Interviewer: The starting design is a nanobody against 8-oxo-dGTP diphosphatase.

Target sequence: MKSIEVVAGVLTRTQNGAVEFFATARGYGNYKGFWEFPGGKMEAGETREQALARELREELAVQVEVGDFICTVEHDYPNFHLTMHCLYCSMVGGELTLLEHEAARWVPLGDLDSLKWCPADIKVVENLKKCYI

Starting nanobody, numbered sequentially along its chain: QVQLQESGGGLVQPGGSLRLSCAASGLTIRITYSSWYRQAPGKERELVATTSRSGRSIQYADSVKGRFTISRDNAKNTVSLQMNSLKPEDTAVYYCNLEHITPHEPLDYWGQGTQVTVSS

Folding the sequences together gives this model.
């Protein structure tokens, strides 16, 4: 089975004293309209932080500071295995622009379950909830 | 609908050169990898060259190193293969492949192929 190693960024902000998480909806393919944390494949020679900063710049036109590691998600899709390294991020520049995704939301912790997540991202949401209990 | 069209194939003498080009239409997403594959009669399709979107990752089959150069124009969504010092063993149908690697559903696109024949 083919394996794909990716990074995903959990962009955070504080709004009215509560943390919110930036989620994006895919605009293409069989998962069109499903929600994910933005990211993509690591290129050769990149650290996780370098790959994540590049992917967020390319997908959202933002500059980020990459923060702490959250989790690594292992998930079997029908034709490949996904290894996804998730890290916190904060925006330090740029103007948030949807270059590939069809929608985006800043989601409070309590509303994370209201979104239809891609299968692997369900595990990320579970980890986030544990971190904020 | 995404469509890939190869061009630049043909008949060439040993030691000659060809430049293959692949143009994509209908493409609305970023491509992660652009590649050239080839398939000679009676053989399995093999990777010839690949390049990442940034150009940081470039790989060649051992049999073509130093002779072939892959390049990409991200603005035009084209990928090219410069083939120098061609040998009879390079005779094959050459296919363009564009890959979008995404966490949940990798996508790839293939061209129809262009024939390269190296013969005196």

How does it sit?

Designer: The binder's CDR3 makes the broadest contact, with His104 nestled among the target's Arg26, Tyr31, Glu36, Tyr77 and Cys118. In CDR1, Arg30 forms salt bridges with an acidic cluster on the target: Glu55, Glu58, Glu59 and Glu100. CDR2 reaches the target's Glu43 and Glu46. All structures are computed, and every effect described rests on a model's assessment of the interface, not on measurement.

Interviewer: What happens with R30Y, S52Y and I101L, one mutation in each CDR?

Designer: This variant is predicted to bind worse, and the model cannot place it reliably. It removes the charge that paired with the acidic cluster, replaces the serine that hydrogen-bonded to the target's Glu43, and reshapes a contact with the target's Ile4 and Lys41. Any of these could be responsible.

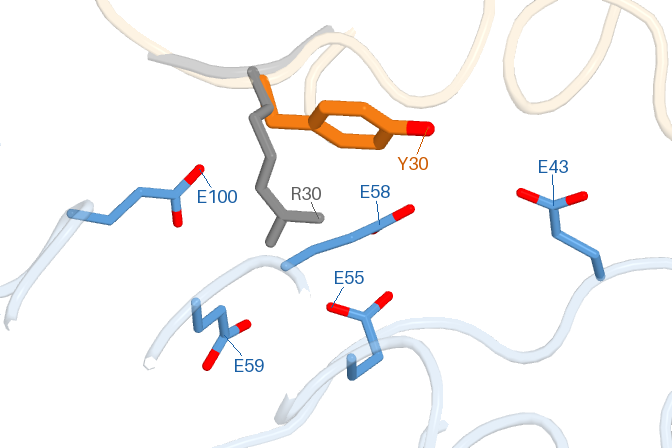
R30Y, overlaid on the earlier pose, near the target's Glu55, Glu58, Glu59 and Glu100, with the old side chain gray, the new one orange and target residues blue. Only one of the repeated predictions is pictured each time, with dashes for its possible hydrogen bonds; only those that persist from model to model count as bonds in the text.

Interviewer: And I101L, T102D and E105D, all in CDR3?

Designer: Predicted binding is reduced, again without a dependable pose. Originally, the binder's Thr102 hydrogen-bonds to the target's Arg26, and Glu105 to the target's Asn30. A shorter Asp105 might fall short of its partner, but the mutations cannot be judged separately.

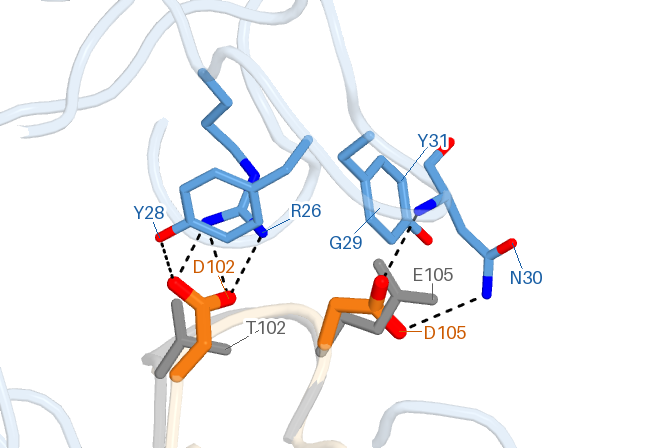
E105D and T102D beside the target's Arg26, Tyr28 and Asn30.

Interviewer: What about H104L alone?

Designer: It is computed to be unfavorable, and the pose becomes uncertain. Histidine hydrogen-bonds to the target's Glu36, Tyr77 and Asp121. Leucine's side chain can make no such bonds, so this pocket probably needs polarity as well as bulk.

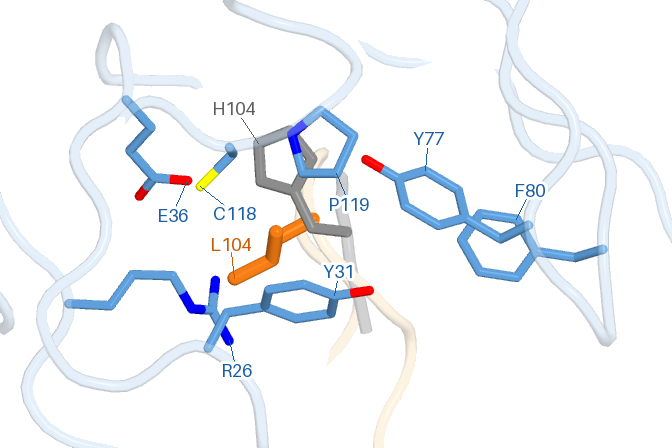
H104L among the target's Arg26, Tyr31, Glu36, Tyr77 and Cys118.

Interviewer: How does E99H fare, earlier in CDR3?

Designer: Predicted affinity decreases, and no trustworthy pose emerges. The binder's Glu99 forms a salt bridge with the target's Lys2, and histidine lacks the negative charge to maintain it, a plausible cause.

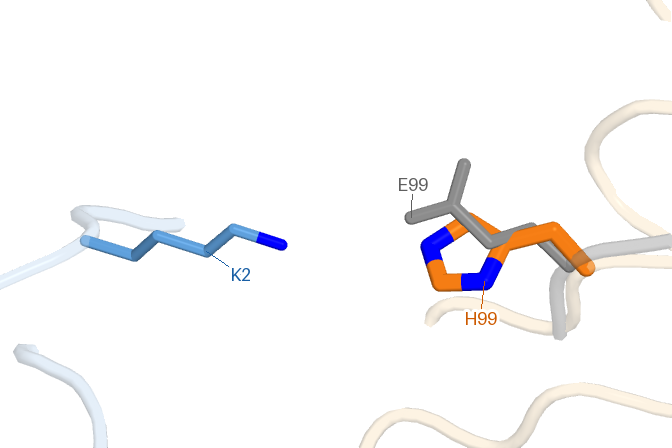
E99H near the target's Lys2.

Interviewer: Suppose Y33H, S52Y and H100P are combined?

Designer: They are predicted to destabilize the complex, with placement left unresolved. The original residues touch the target's Lys41, Glu43 and Tyr28, respectively. Proline also restricts the CDR3 backbone, though no single culprit can be identified. The starting sequence remains the best design so far.

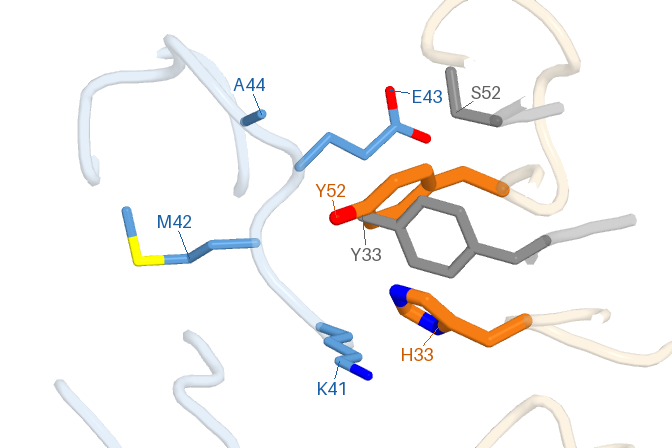
Y33H and S52Y beside the target's Lys41 and Glu43.

Interviewer: What does H100R do?

Designer: Predicted binding is improved. The binder's His100 leaned on and hydrogen-bonded to the target's Tyr28, whereas arginine forms salt bridges with the target's Glu59 and Glu100. A long, positive side chain seems well suited to that acidic cluster. The binder's Ile29 also gains contact with the target's Glu100, while Ser52 loses its hydrogen bond. H100R is carried forward.

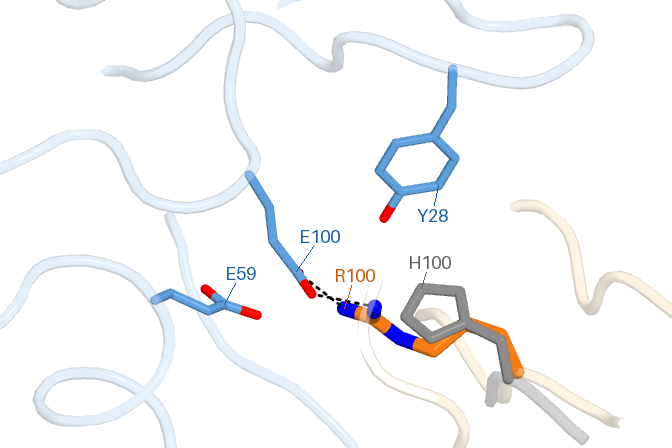
H100R with the target's Tyr28, Glu59 and Glu100.

Interviewer: On that background, what about P103M?

Designer: The variant is predicted to bind better. In the preceding design, proline rests against the target's Val6. Methionine keeps that contact and extends to Glu36, Pro38, Gly39 and Gly40, perhaps filling the space more fully. The binder's Tyr33 also gains a hydrogen bond to the target's Lys41. This becomes the best design so far.

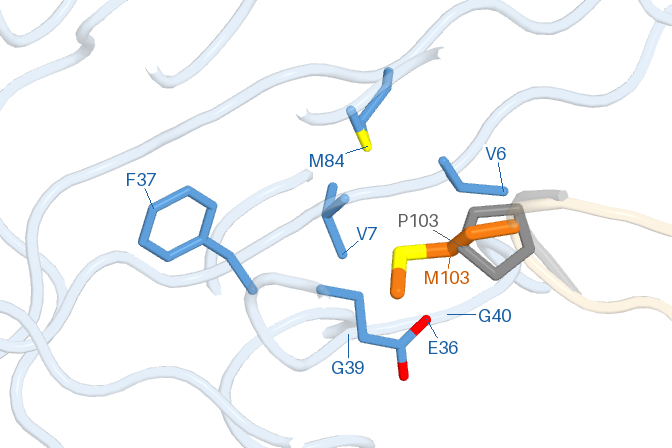
P103M near the target's Val6, Glu36, Gly39 and Gly40.

Interviewer: And R56Y, in CDR2?

Designer: That is computed to be unfavorable. Arginine only grazes the target's Glu43, Ala44 and Glu46 here, and tyrosine finds no lasting contact. Such slight contacts explain little, although losing a positive charge near glutamates may matter.

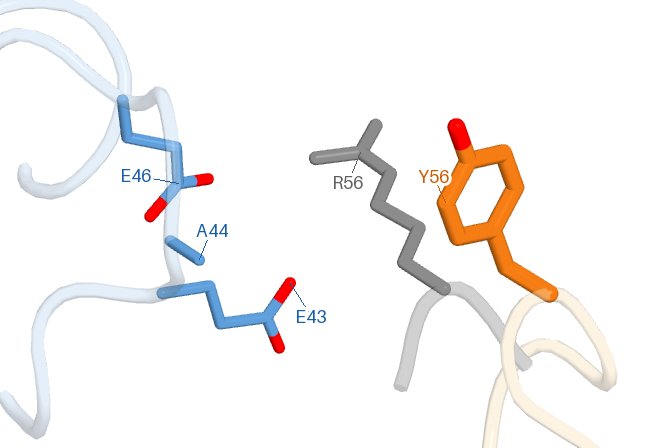
R56Y near the target's Glu43, Ala44 and Glu46.

Interviewer: What comes of L107Y, in CDR3?

Designer: Predicted affinity decreases. Tyrosine keeps leucine's contact with the target's Tyr28, adds Gly29 and hydrogen-bonds to Arg26, and CDR2 gains hydrogen bonds too. However, the binder's Ile29, Met103 and Glu105 each give up some packing. The larger ring may shift the loops at a net cost, so leucine stays.

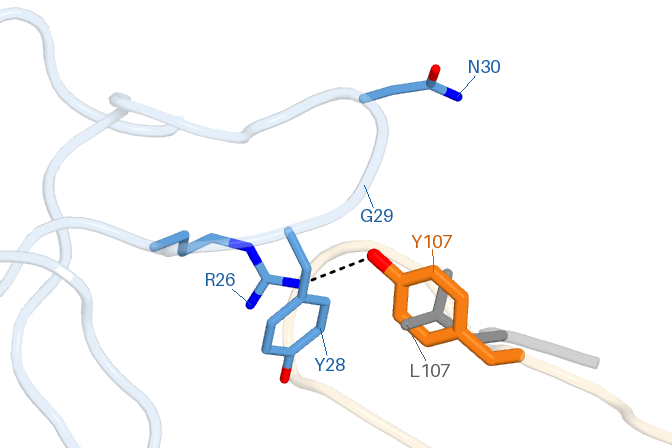
L107Y beside the target's Arg26, Tyr28 and Gly29.

Interviewer: How about R30K, Y33R and T102I together?

Designer: They are predicted to bind far worse, with no reliable pose. Lysine keeps the charge but has fewer hydrogen-bond donors, Arg33 would bring positive charge toward the target's Lys41, and isoleucine lacks the hydroxyl that threonine offers near the target's Arg26. Each is a possible contributor.

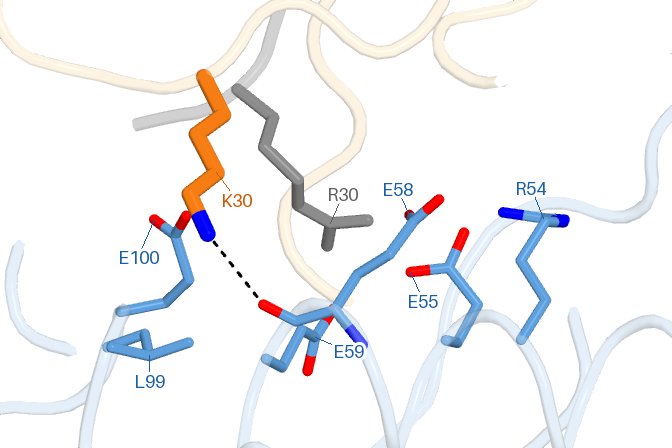
R30K facing the target's Glu55, Glu58, Glu59 and Glu100.

Interviewer: What is the effect of P106R, in CDR3?

Designer: It is predicted to stabilize the complex. Proline lay against the target's Phe80, and arginine touches both Phe80 and Ile4, despite approaching the positively charged Lys2. The binder's Glu105 also gains a salt bridge with the target's Arg26. Added reach or a freer backbone could explain the gain. P106R joins the best design so far.

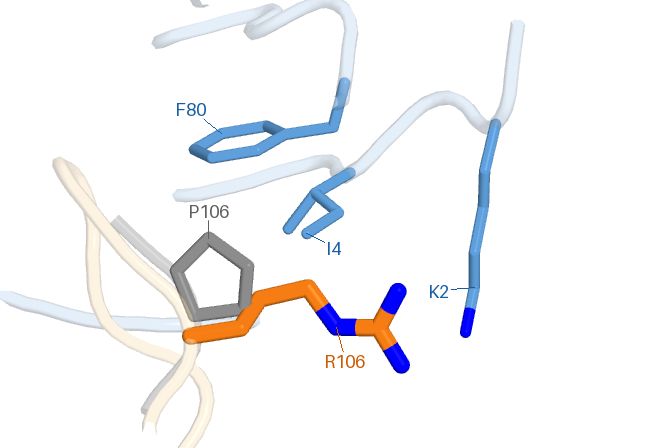
P106R with the target's Lys2, Ile4 and Phe80.

Interviewer: And I101L by itself?

Designer: Predicted binding is reduced. Leucine touches the target's Ile4 and Lys41 just as isoleucine does, but the binder's Arg106 loses contact with Ile4 and Phe80. Moving the side chain's branch point may disturb the neighboring fit.

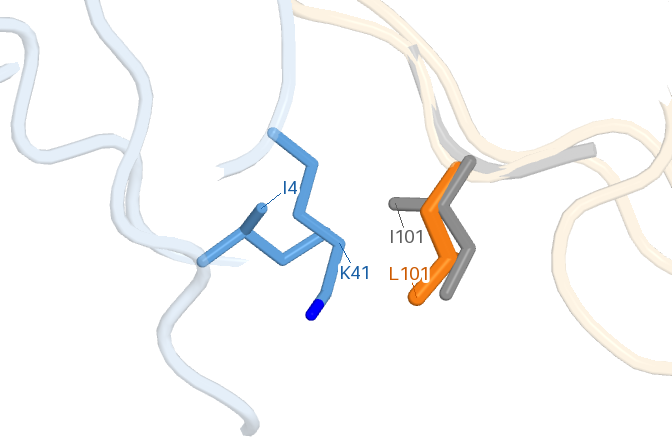
I101L against the target's Ile4 and Lys41.

Interviewer: What if M103P restores the original proline?

Designer: Predicted binding is essentially unchanged. Proline retains the target's Val6 and Gly40 while giving up Glu36, Pro38 and Gly39. Methionine stays, but its earlier advantage seems to depend on the rest of the loop, which now includes Arg106.

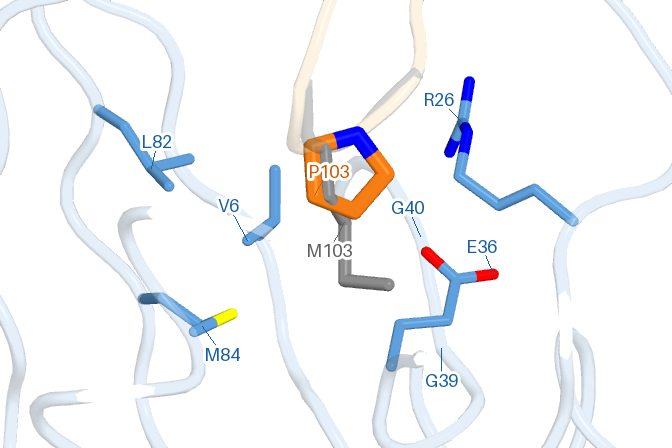
M103P near the target's Val6, Glu36, Gly39 and Gly40.

Interviewer: What about R56S, I101Q and R106P?

Designer: Predicted affinity decreases sharply. Ser56 has no stable contact with the target. Gln101 hydrogen-bonds to the target's Lys41 but leaves Ile4, as does Pro106, and the binder's Glu105 loses its salt bridge. Uncovering the hydrophobic Ile4 may be costly, though the effects cannot be separated.

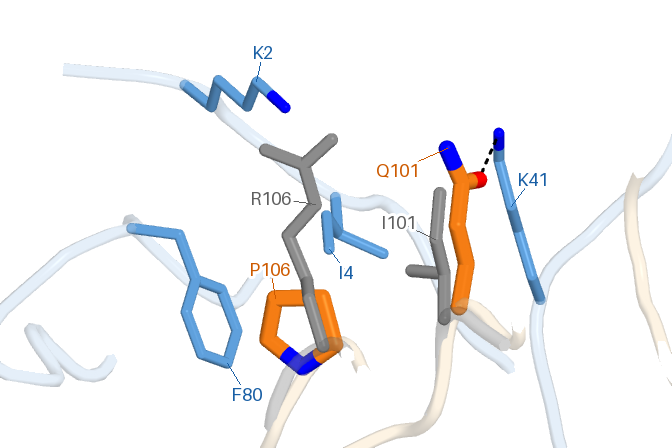
I101Q and R106P near the target's Lys2, Ile4, Lys41 and Phe80.

Interviewer: How does R30H do in CDR1?

Designer: It is predicted to bind worse. Histidine hydrogen-bonds to the target's Glu55, Glu58 and Glu100, but arginine's salt bridges disappear. The binder's Arg53 picks up one with Glu58, which apparently does not compensate in this setting.

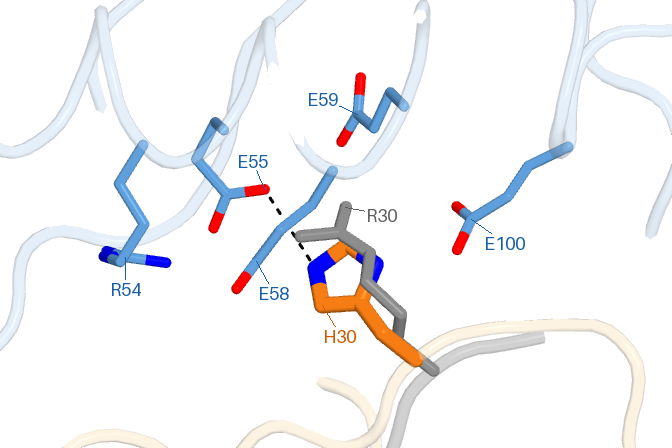
R30H with the target's Glu55, Glu58, Glu59 and Glu100.

Interviewer: And T28S, in the same loop?

Designer: It is computed to be strongly unfavorable, and the pose is no longer dependable. The binder's Thr28 merely brushes the target's Leu99 and Glu100, so contacts do not explain this. Its methyl group might help shape CDR1.

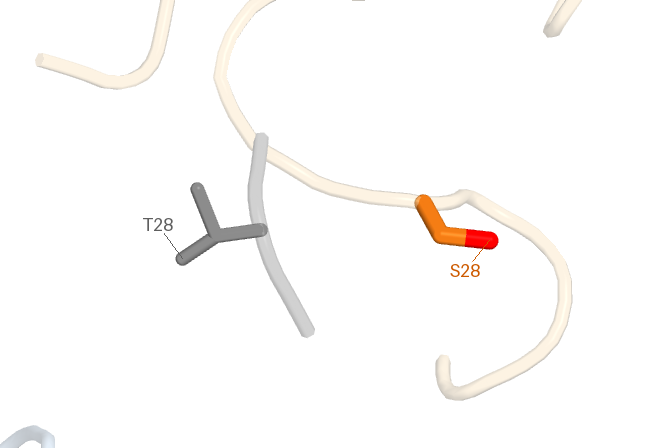
T28S overlaid on the earlier pose, with no target residue close enough to draw.

Interviewer: What does T102Y do in CDR3?

Designer: Predicted binding is greatly reduced, and the model cannot settle on a placement. Threonine hydrogen-bonds to the target's Arg26 and sits against Tyr28. An aromatic ring may simply be too large there.

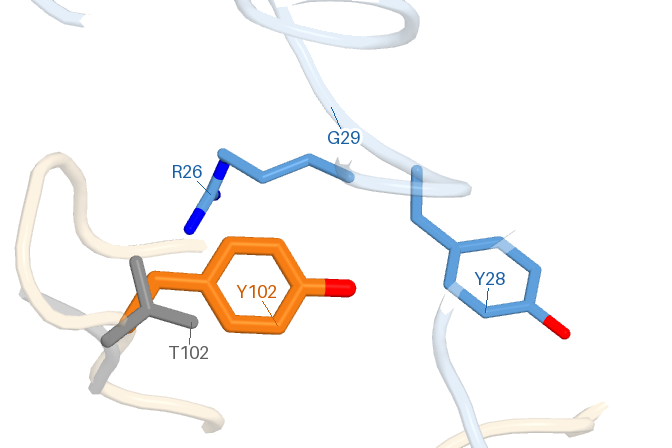
T102Y beside the target's Arg26, Tyr28 and Gly29.

Interviewer: And R30H, S54T and T102D together?

Designer: This variant is predicted to bind better, and all its mutations are kept. His30 trades salt bridges for hydrogen bonds to the target's Glu55 and Glu100. Where Ser54 hardly met the target's Glu43, Thr54 hydrogen-bonds to it and also touches the target's Arg54. Asp102 turns a hydrogen bond with the target's Arg26 into a salt bridge and hydrogen-bonds to Tyr28. The binder's Ser52 and Arg53 gain bonds to Glu43, and Arg53 pairs with Glu58, while Arg106 loses its packing. Since R30H alone was computed to be unfavorable, the gain probably comes from the other mutations or from the combination.

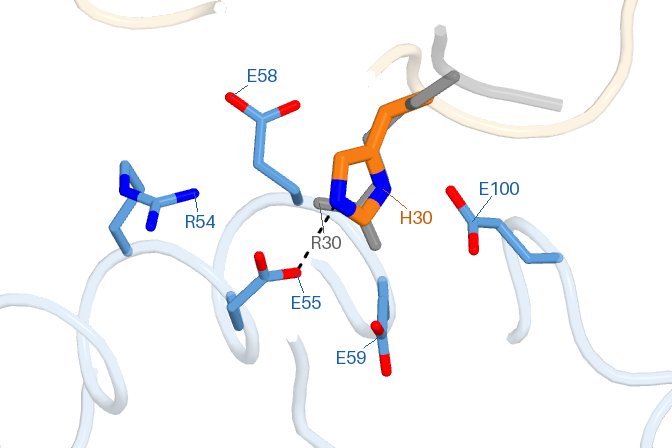
R30H amid the target's Arg54, Glu55, Glu58, Glu59 and Glu100.

Interviewer: Which design is best overall?

Designer: That one, carrying R30H, S54T, H100R, T102D, P103M and P106R. It is predicted to bind far better than the start, with a confidently modelled interface.

Final sequence: QVQLQESGGGLVQPGGSLRLSCAASGLTIHITYSSWYRQAPGKERELVATTSRTGRSIQYADSVKGRFTISRDNAKNTVSLQMNSLKPEDTAVYYCNLERIDMHERLDYWGQGTQVTVSS

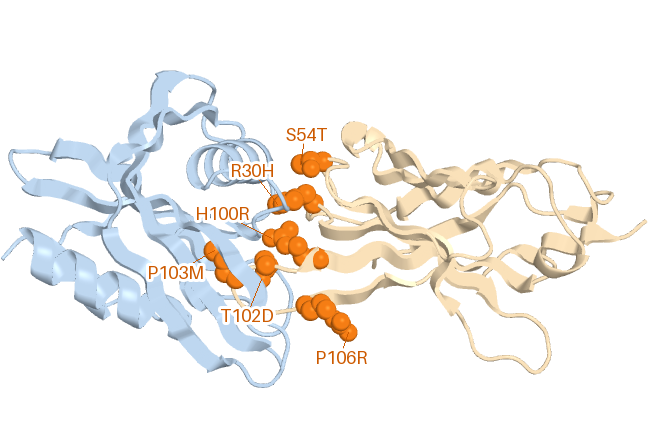
The whole final complex, with the target pale blue, the binder pale orange and side chains that differ from the start as orange spheres.

Interviewer: What does this target want from a binder?

Designer: The predictions favor polar, complementary partners for its charged patches. The acidic cluster suits arginine at binder position 100 and a hydrogen-bond donor at 30, either arginine or, alongside Thr54 and Asp102, histidine. The target's Glu43 takes hydrogen bonds from CDR2, and its Arg26 pairs with the binder's Asp102 and Glu105. The binder's His104 supplies a polar ring for the pocket around the target's Glu36, Tyr77 and Asp121, and Ile101 supplies hydrophobic cover for the target's Ile4.

Binder position 103 accepts methionine or proline. Arginine is favored at 106, although its packing does not persist in the final model. The predictions also favor keeping the binder's Thr28 and Glu99, and avoiding tyrosine at 56, 102 or 107 and leucine at 101 or 104.